The target is a DUF3788 domain-containing protein from Sphaerochaeta.

Target sequence: MWHLMFSEDQAPSLNQMSEFVGSERKRWDHLNEYLQGTYHVTPSIEYSSCSAQPGWNVKYRKGGKSLCTLYPLKDSFIALVVVGPKNDEQVAFEMEAGLFSSSVSNTFAKAKPMSMGRWLMIEAVDDDVLEDIKHLISIRLAS

Starting nanobody, numbered sequentially along the chain: EVQLVESGGGVVQPGGSLRLSCVASRISDNLNFMAWYRQTPGNQRDWLATIVRNGRSAYADSVKGRFTVSRDNAKNTVYLQMNSLRPEDTALYYCRDQTGDYWGQGTLVTVSS

This is the structural model for those sequences.
């Protein structure tokens, strides 16, 4: 759906992405502002031809490390956050202890640990999930 | 610089209670997961409890039912209420910011038998 609105030659603005995100616009805007203000990073609007999440997305990096990738959806968005191998045991413990939202814990349990880490595609459905996303990003940066 | 200062440690008889406090100075809005650990001589620090800004908490089996973690976000303070203390609870108790991996200096709890 999103990938059909903006071709690779036709990069959207953050405002156009925010408009598409629709009812989750406030959380989308907040997370973008939080990342920029907290970590002093700028968004990179990048195109992906990947069949899983095609189209334009927003990537944040610091010190050569990816903090997250944000994928706009109609009336929602997905945050991709990587749990690195050094942090996997700590995060797994926190998930098992019930410290994360159930949707985030389920996402973690279903994501296969790979050599470069565990890739979490988290749909931002409420404020508790948004706080979980922020926590995972801070763990990513601290490693 | 984030600083964590524990207090409330002391000497107590078995079966007694203590309440530990951890005050964070210069805490940013990023402090979310706050934890208590303890350490006996010659051993690694053992996790006891974690409390999240939204009030969710979890406990190690060894202290569940005896210890309660709580927080007052307006005061940037986390508490550990320790009840039914035993000699094996004697340890140096640490507060930790799990997000930034910052530790306090610790407060000593001695349960004399």
């Amino acid at each position: 759906m999103w990938h059909l609105m903006f071709s690779e030659d036709q990069a959207p603005s953050l405002n156009q992405m925010s408009e598409f995100v629709g009812s989750e616009r406030k959380r989308w805007d907040h997370l973008n502002e939080y990342l920029q203000g907290t970590y002093h990073v700028t968004p990179s609007i990048e195109y992906s031809s990947c069949s899983a999440q095609p189209g334009w997305n927003v990537k944040y990096r610091k010190g050569g490390k990816s903090l997250c990738t944000l994928y706009p959806l109609k009336d929602s968005f997905i945050a991709l956050v990587v749990v690195g191998p050094k942090n996997d045991e700590q995060v797994a413990f926190e998930m098992e202890a019930g410290l994360f939202s159930s949707s985030v814990s389920n996402t973690f349990a279903k994501a296969k640990p790979m050599s470069m880490g565990r890739w979490l595609m988290i749909e931002a459905v409420d404020d508790d999930v948004l706080e979980d996303i922020k926590h995972l990003i801070s763990i990513r940066l601290a490693s | 610089e984030v600083q964590l200062v524990e207090s409330g440690g002391g000497v107590v008889q078995p079966g007694g209670s203590l309440r530990l406090s951890c005050v964070a100075s210069r805490i940013s809005d990023n402090l979310n997961f706050m934890a208590w650990y303890r350490q006996t001589p010659g051993n690694q620090r053992d996790w006891l409890a974690t409390i999240v800004r939204n009030g969710r908490s979890a406990y190690a089996d060894s202290v569940k039912g005896r210890f309660t973690v709580s927080r007052d976000n307006a005061k940037n303070t986390v508490y550990l209420q320790m009840n039914s203390l035993r000699p094996e609870d004697t340890a140096l108790y640490y507060c930790r910011d799990q997000t930034g991996d910052y530790w306090g200096q610790g407060t000593l709890v001695t349960v004399s038998s």

All structures and binding effects described here are inferred by computation, not observed in experiments.

Should Phe33→Leu/Val52→Ile/Arg96→Leu/Thr99→Phe be adopted in the nanobody, the target is predicted to be held more weakly. These substitutions span all three CDRs and add hydrophobic character to CDR3. Neither this mutant nor the starting design settles into a reliable pose, so contacts cannot explain the difference. The starting design remains the template, the best design so far.

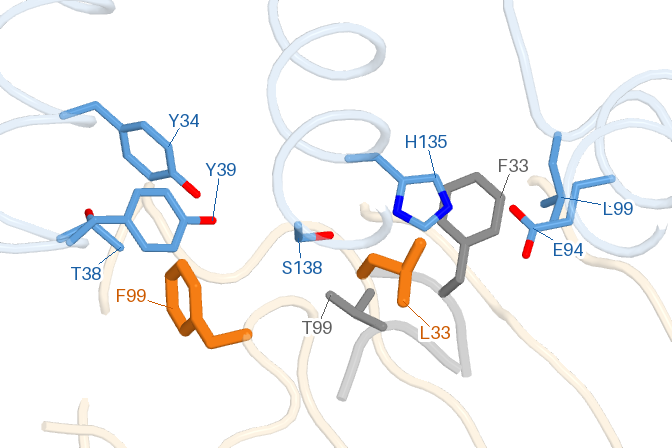
Phe33→Leu and Thr99→Phe near target Glu94, Leu99 and His135, with old side chains gray, new ones orange and target residues blue. These views use one predicted model apiece and draw its polar contacts as dashes; the description keeps to bonds found in a majority of the models.

With Thr50→Trp/Ser57→Leu introduced, the predicted affinity falls. Two small CDR2 hydroxyl residues become bulky and hydrophobic, and the binder's placement stays uncertain.

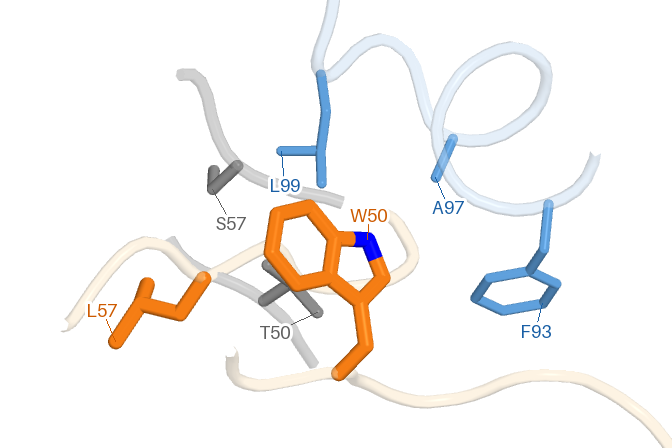
Thr50→Trp and Ser57→Leu with target Phe93, Ala97 and Leu99.

For binding to the target, Asn30→Lys/Phe33→Gly/Thr50→Asp/Arg56→Tyr is computed to be detrimental. It strips the side chain from CDR1 position 33 and redistributes charge across CDR1 and CDR2, without yielding a defined interface.

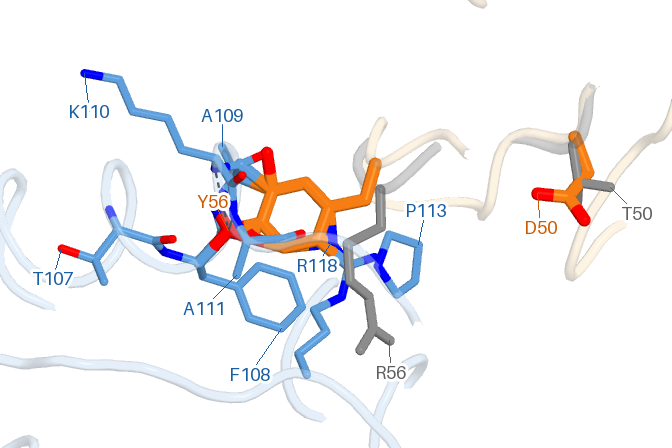
Arg56→Tyr and Thr50→Asp near target Phe108, Lys110 and Arg118, with the old binder overlaid on the new pose.

Judged against the template, the Thr50→Tyr/Asn54→Arg mutant has a looser modelled hold. CDR2 gains an aromatic ring and a positive charge, but neither can be assigned a dependable partner.

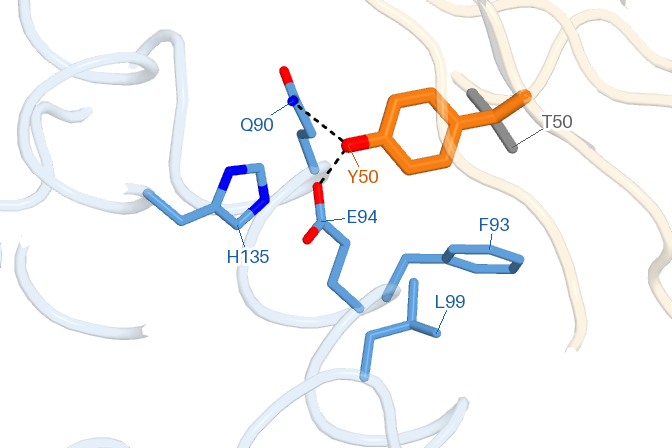
Thr50→Tyr near target Phe93, Glu94 and Leu99, with the old binder overlaid on the new pose.

As a mutant of the template, Asn32→Lys/Thr50→Phe/Ser57→Leu is expected to be a weaker binder, again with no settled pose. Trp, Asp, Tyr and Phe at binder position 50 have now all appeared in less favorable mutants, though always alongside other substitutions.

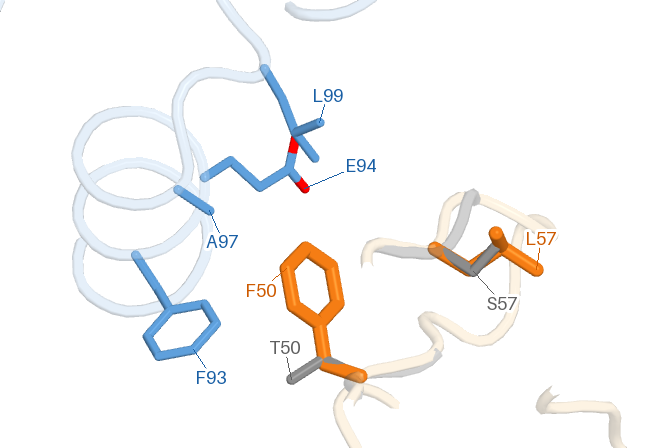
Thr50→Phe and Ser57→Leu near target Phe93, Ala97 and Leu99, with the old binder overlaid on the new pose.

Should Phe33→Val/Asn54→Tyr/Arg56→Ile/Gln98→Leu be adopted, a weaker grip is predicted. Replacing polar CDR2 and CDR3 residues with more hydrophobic ones still leaves the binding site unresolved.

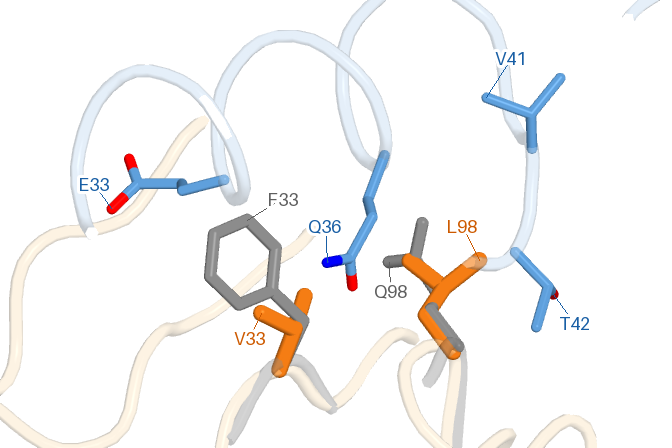
Phe33→Val and Gln98→Leu near target Glu33, Gln36 and Val41, with the old binder overlaid on the new pose.

With Phe33→Ser/Ser57→Thr introduced, the computed affinity rises sharply. A well-defined pose emerges, in which binder Ser33 hydrogen-bonds to Gln90 and Glu94 on a target helix, while Thr57 only grazes the target's loop residue Leu99. A small hydroxyl plausibly suits this polar pair better than Phe, Leu, Gly or Val, whose side chains cannot form such bonds. The contacts point to Ser33, although the substitutions are not tested separately. This mutant becomes the template.

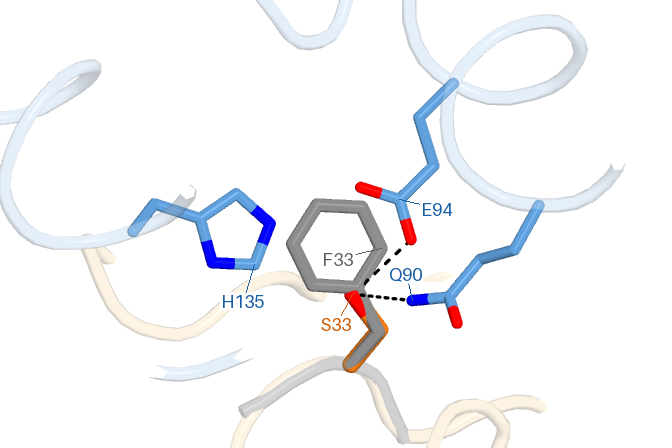
Phe33→Ser near target Gln90, Glu94 and His135, with the old binder overlaid on the new pose.

For binding, Ser33→Glu/Ala58→Tyr is predicted to be strongly detrimental. The defined pose disappears, and with it Ser33's hydrogen bonds and the packing of CDR2 Ala58 against target Ala97 and Leu99. Glu33 would put a negative charge beside target Glu94, and Tyr58 may be too large for a spot that alanine fits. Either could be responsible.

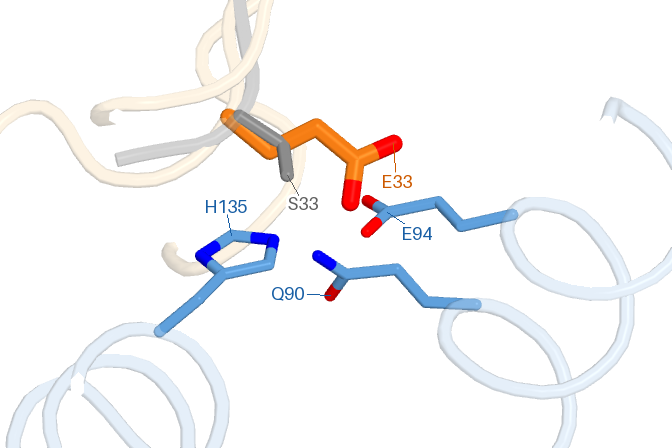
Ser33→Glu near target Gln90, Glu94 and His135, with the mutant overlaid on the earlier pose.

Relative to the template, the Arg53→Ala/Ala58→Val mutant's predicted hold is looser. In CDR2, Arg53 rests against target Ser138, whereas Ala53 only brushes Ser138 and His135. Val58 still meets target Ala97 and Leu99, but binder Thr50 loses its contact with Leu99. Elsewhere, binder Asp29 gains a salt bridge to target Lys62 and packing on Leu141, and binder Val52 reaches target Glu94. These gains apparently do not offset the thinner CDR2 packing at positions 50 and 53.

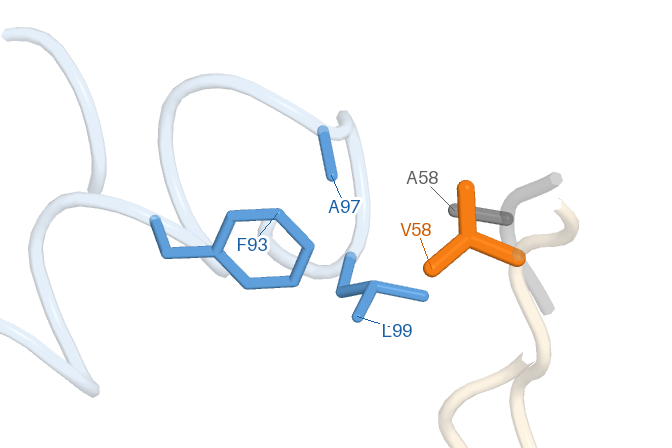
Ala58→Val with target Phe93, Ala97 and Leu99.

As a mutant of the template, Asn32→Arg/Ser33→Arg/Ala58→Leu is modelled as a much weaker binder. In the template, CDR1 Asn32 lies against target Ser138 and Ile139, but the mutant has no reliable placement. Although Arg33 could in principle pair with target Glu94, all three substitutions add bulk at existing contacts, so crowding is a reasonable guess.

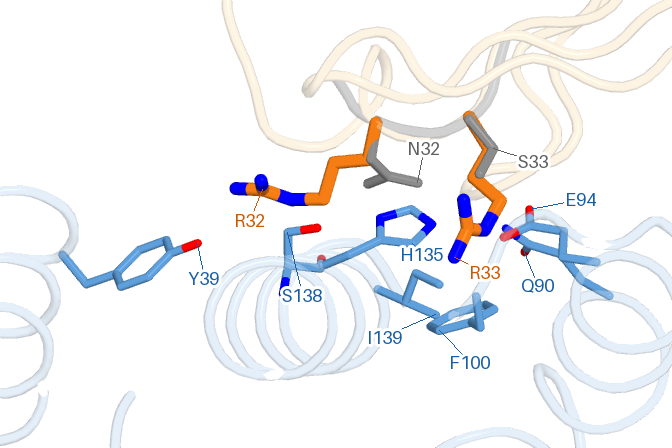
Asn32→Arg and Ser33→Arg near target Glu94, Ser138 and Ile139, with the mutant overlaid on the earlier pose.

Should Asn30→Arg/Ser33→Arg/Arg56→His/Ala58→Asn be adopted, the target is expected to be held far more weakly. The pose again becomes uncertain. Binder Asn30 has only glancing contact with target Tyr39 and Ala142 to lose, but Arg56 gives up packing on target Leu99 and a salt bridge to Asp128. Every mutant that enlarges both Ser33 and Ala58 has lost the pose, which leaves their separate effects unknown.

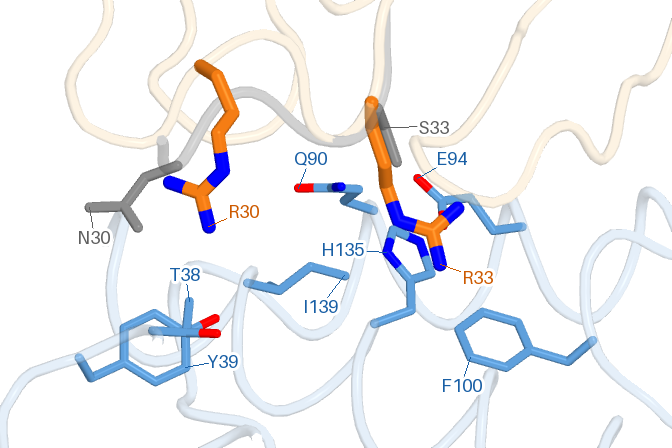
Ser33→Arg and Asn30→Arg near target Tyr39, Gln90 and Glu94, with the mutant overlaid on the earlier pose.

With Asn32→Lys/Val52→Ile/Thr57→Ser introduced, the modelled affinity drops. Lys32 keeps target Ser138 but trades Ile139 for Ala142. Ile52 packs against target Leu99 and His135 just as valine does, and position 57 still skims Leu99. Binder Arg53 picks up target His135, while Arg56 loses its salt bridge to Asp128. The lost Ile139 contact or salt bridge may matter, but no single cause is clear.

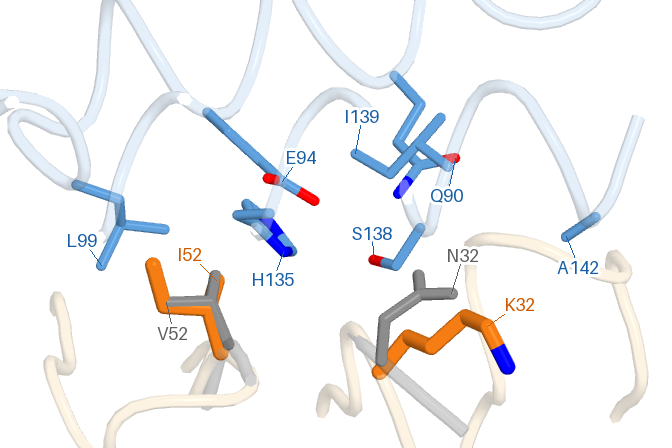
Asn32→Lys and Val52→Ile with target Leu99, His135, Ser138, Ile139 and Ala142.

For binding, Val52→Ile/Gln98→Asn/Thr99→Asn/Gly100→Gln is computed to be beneficial. In CDR3, Asn98 stays against target Gln90. Asn99 preserves threonine's hydrogen bond to Gln90 and its packing on Ile139 and Ala142, and adds a hydrogen bond to target Ser138. An amide can both donate and accept, which probably helps it link these two helices. Gln100 just reaches target Ala142, where glycine had no lasting contact.

Ile52 keeps the same partners as valine and, having also appeared in less favorable mutants, cannot be credited alone. Binder Arg53 gains a salt bridge to target Glu131 and packs against Lys134 and His135, while Ser33 loses its bond to Gln90. All four substitutions enter the template.

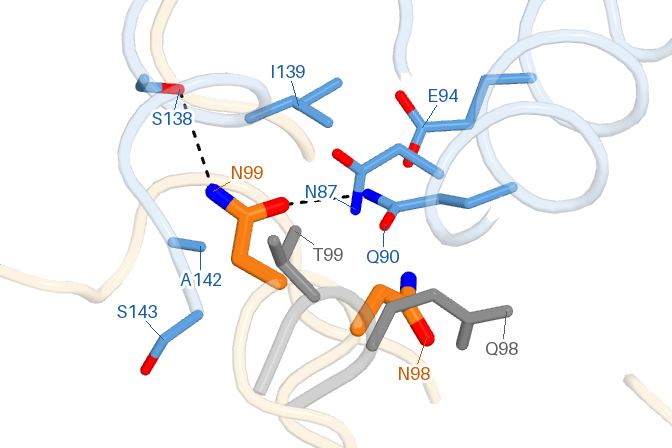
Thr99→Asn and Gln98→Asn with target Gln90, Ser138, Ile139 and Ala142.

Judged against this template, the Ile52→Pro/Arg56→Tyr mutant has a far looser predicted hold. The binder shifts to a different pose, in which Pro52 retains target Leu99 but loses His135. Arg56 packs against Leu99, hydrogen-bonds to its backbone and pairs with target Asp128, whereas Tyr56 hardly reaches Leu99. Proline may also distort CDR2.

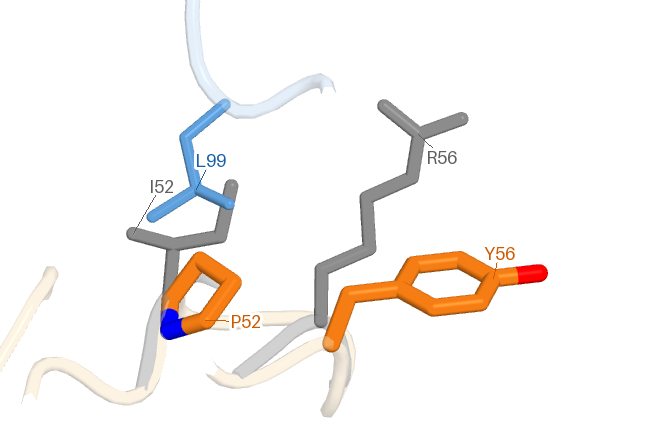
Arg56→Tyr and Ile52→Pro near target Leu99, with the old binder overlaid on the new pose.

As a mutant of the template, Ser33→Lys/Thr57→Leu/Asn98→Tyr is predicted to bind much more weakly. Here too the pose changes. Lys33 gives up serine's hydrogen bond to target Glu94 for a salt bridge to Asp132 and packing on His135. Tyr98 hydrogen-bonds to target Gln90 and lies against His135, Ser138 and Ile139, while Leu57 merely brushes Ala97 and Leu99. The larger side chains seem to make their new contacts at the expense of the overall fit.

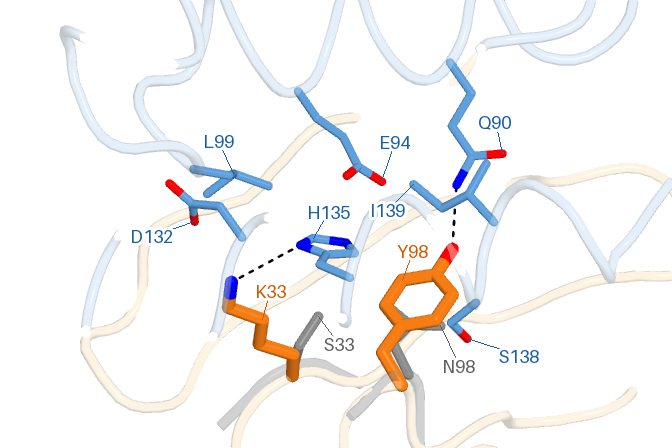
Asn98→Tyr and Ser33→Lys near target Gln90, Asp132 and His135, with the old binder overlaid on the new pose.

Should Asp29→Val/Arg53→Ile/Arg56→Lys be adopted, the target is predicted to be held more tightly. Ile53 gives up arginine's hydrogen bond to target Tyr34 and salt bridge to Glu131, but keeps Lys134 and His135 and adds Ser138. Lys56 retains packing on target Leu99 without the backbone bond or the Asp128 salt bridge. Position 29 has no steady contact before or after. Binder Leu31 and Gln100 now pack against target Thr38 and Ala142, respectively, while Asn32 leaves Ser138.

Given the less favorable Ala53 mutant, position 53 may need enough bulk to cover the helix more than it needs charge, though neither mutant isolates this. All three substitutions are kept.

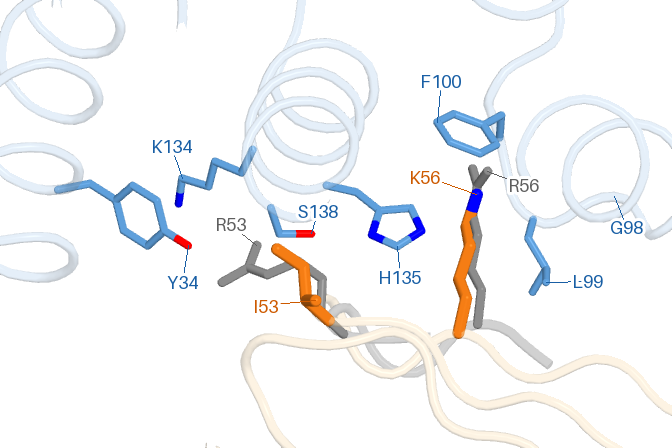
Arg53→Ile and Arg56→Lys with target Tyr34, Leu99, Lys134, His135 and Ser138.

This last mutant is the best design overall, with a confidently modelled interface and far stronger predicted binding than the starting nanobody.

Final sequence: EVQLVESGGGVVQPGGSLRLSCVASRISVNLNSMAWYRQTPGNQRDWLATIIINGKTAYADSVKGRFTVSRDNAKNTVYLQMNSLRPEDTALYYCRDNNQDYWGQGTLVTVSS

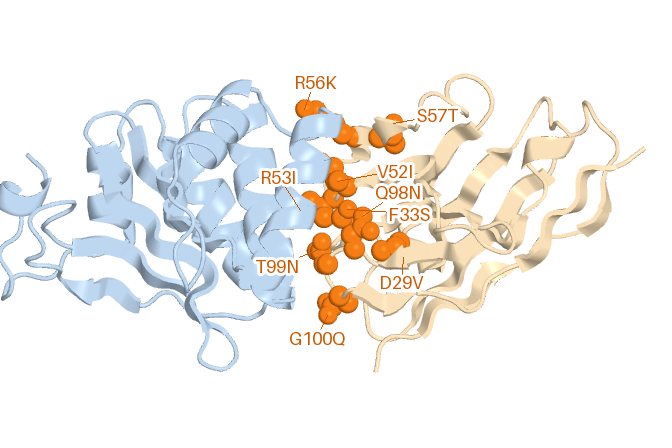
The final complex, with the target pale blue, the binder pale orange and side chains that differ from the start as orange spheres.

The predictions favor a binder that covers the target's Leu99 loop and the helices carrying Gln90 and His135. Binder Thr50, Ile52, Lys56 and Ala58 gather around target Leu99, with Ala58 also on Ala97 and framework Trp47 on Phe93. Medium-sized aliphatic side chains suit positions 52 and 53, which together cover target Lys134, His135 and Ser138. Binder Leu31, Asn54 and Gln100 extend the contact to target Thr38, Glu131 and Ala142.

At the polar part of the site, the predictions favor compact, neutral hydrogen-bonding residues: binder Ser33 for target Glu94, and Asn99 for Gln90 and Ser138, with Asn98 packed against Gln90. They disfavor combinations that put large or charged residues at 32 or 33, enlarge Ala58, or bring in Pro52 with Tyr56. Salt bridges to target Asp128 and Glu131 appear dispensable. Because every mutant combines substitutions, these preferences remain inferences about each position.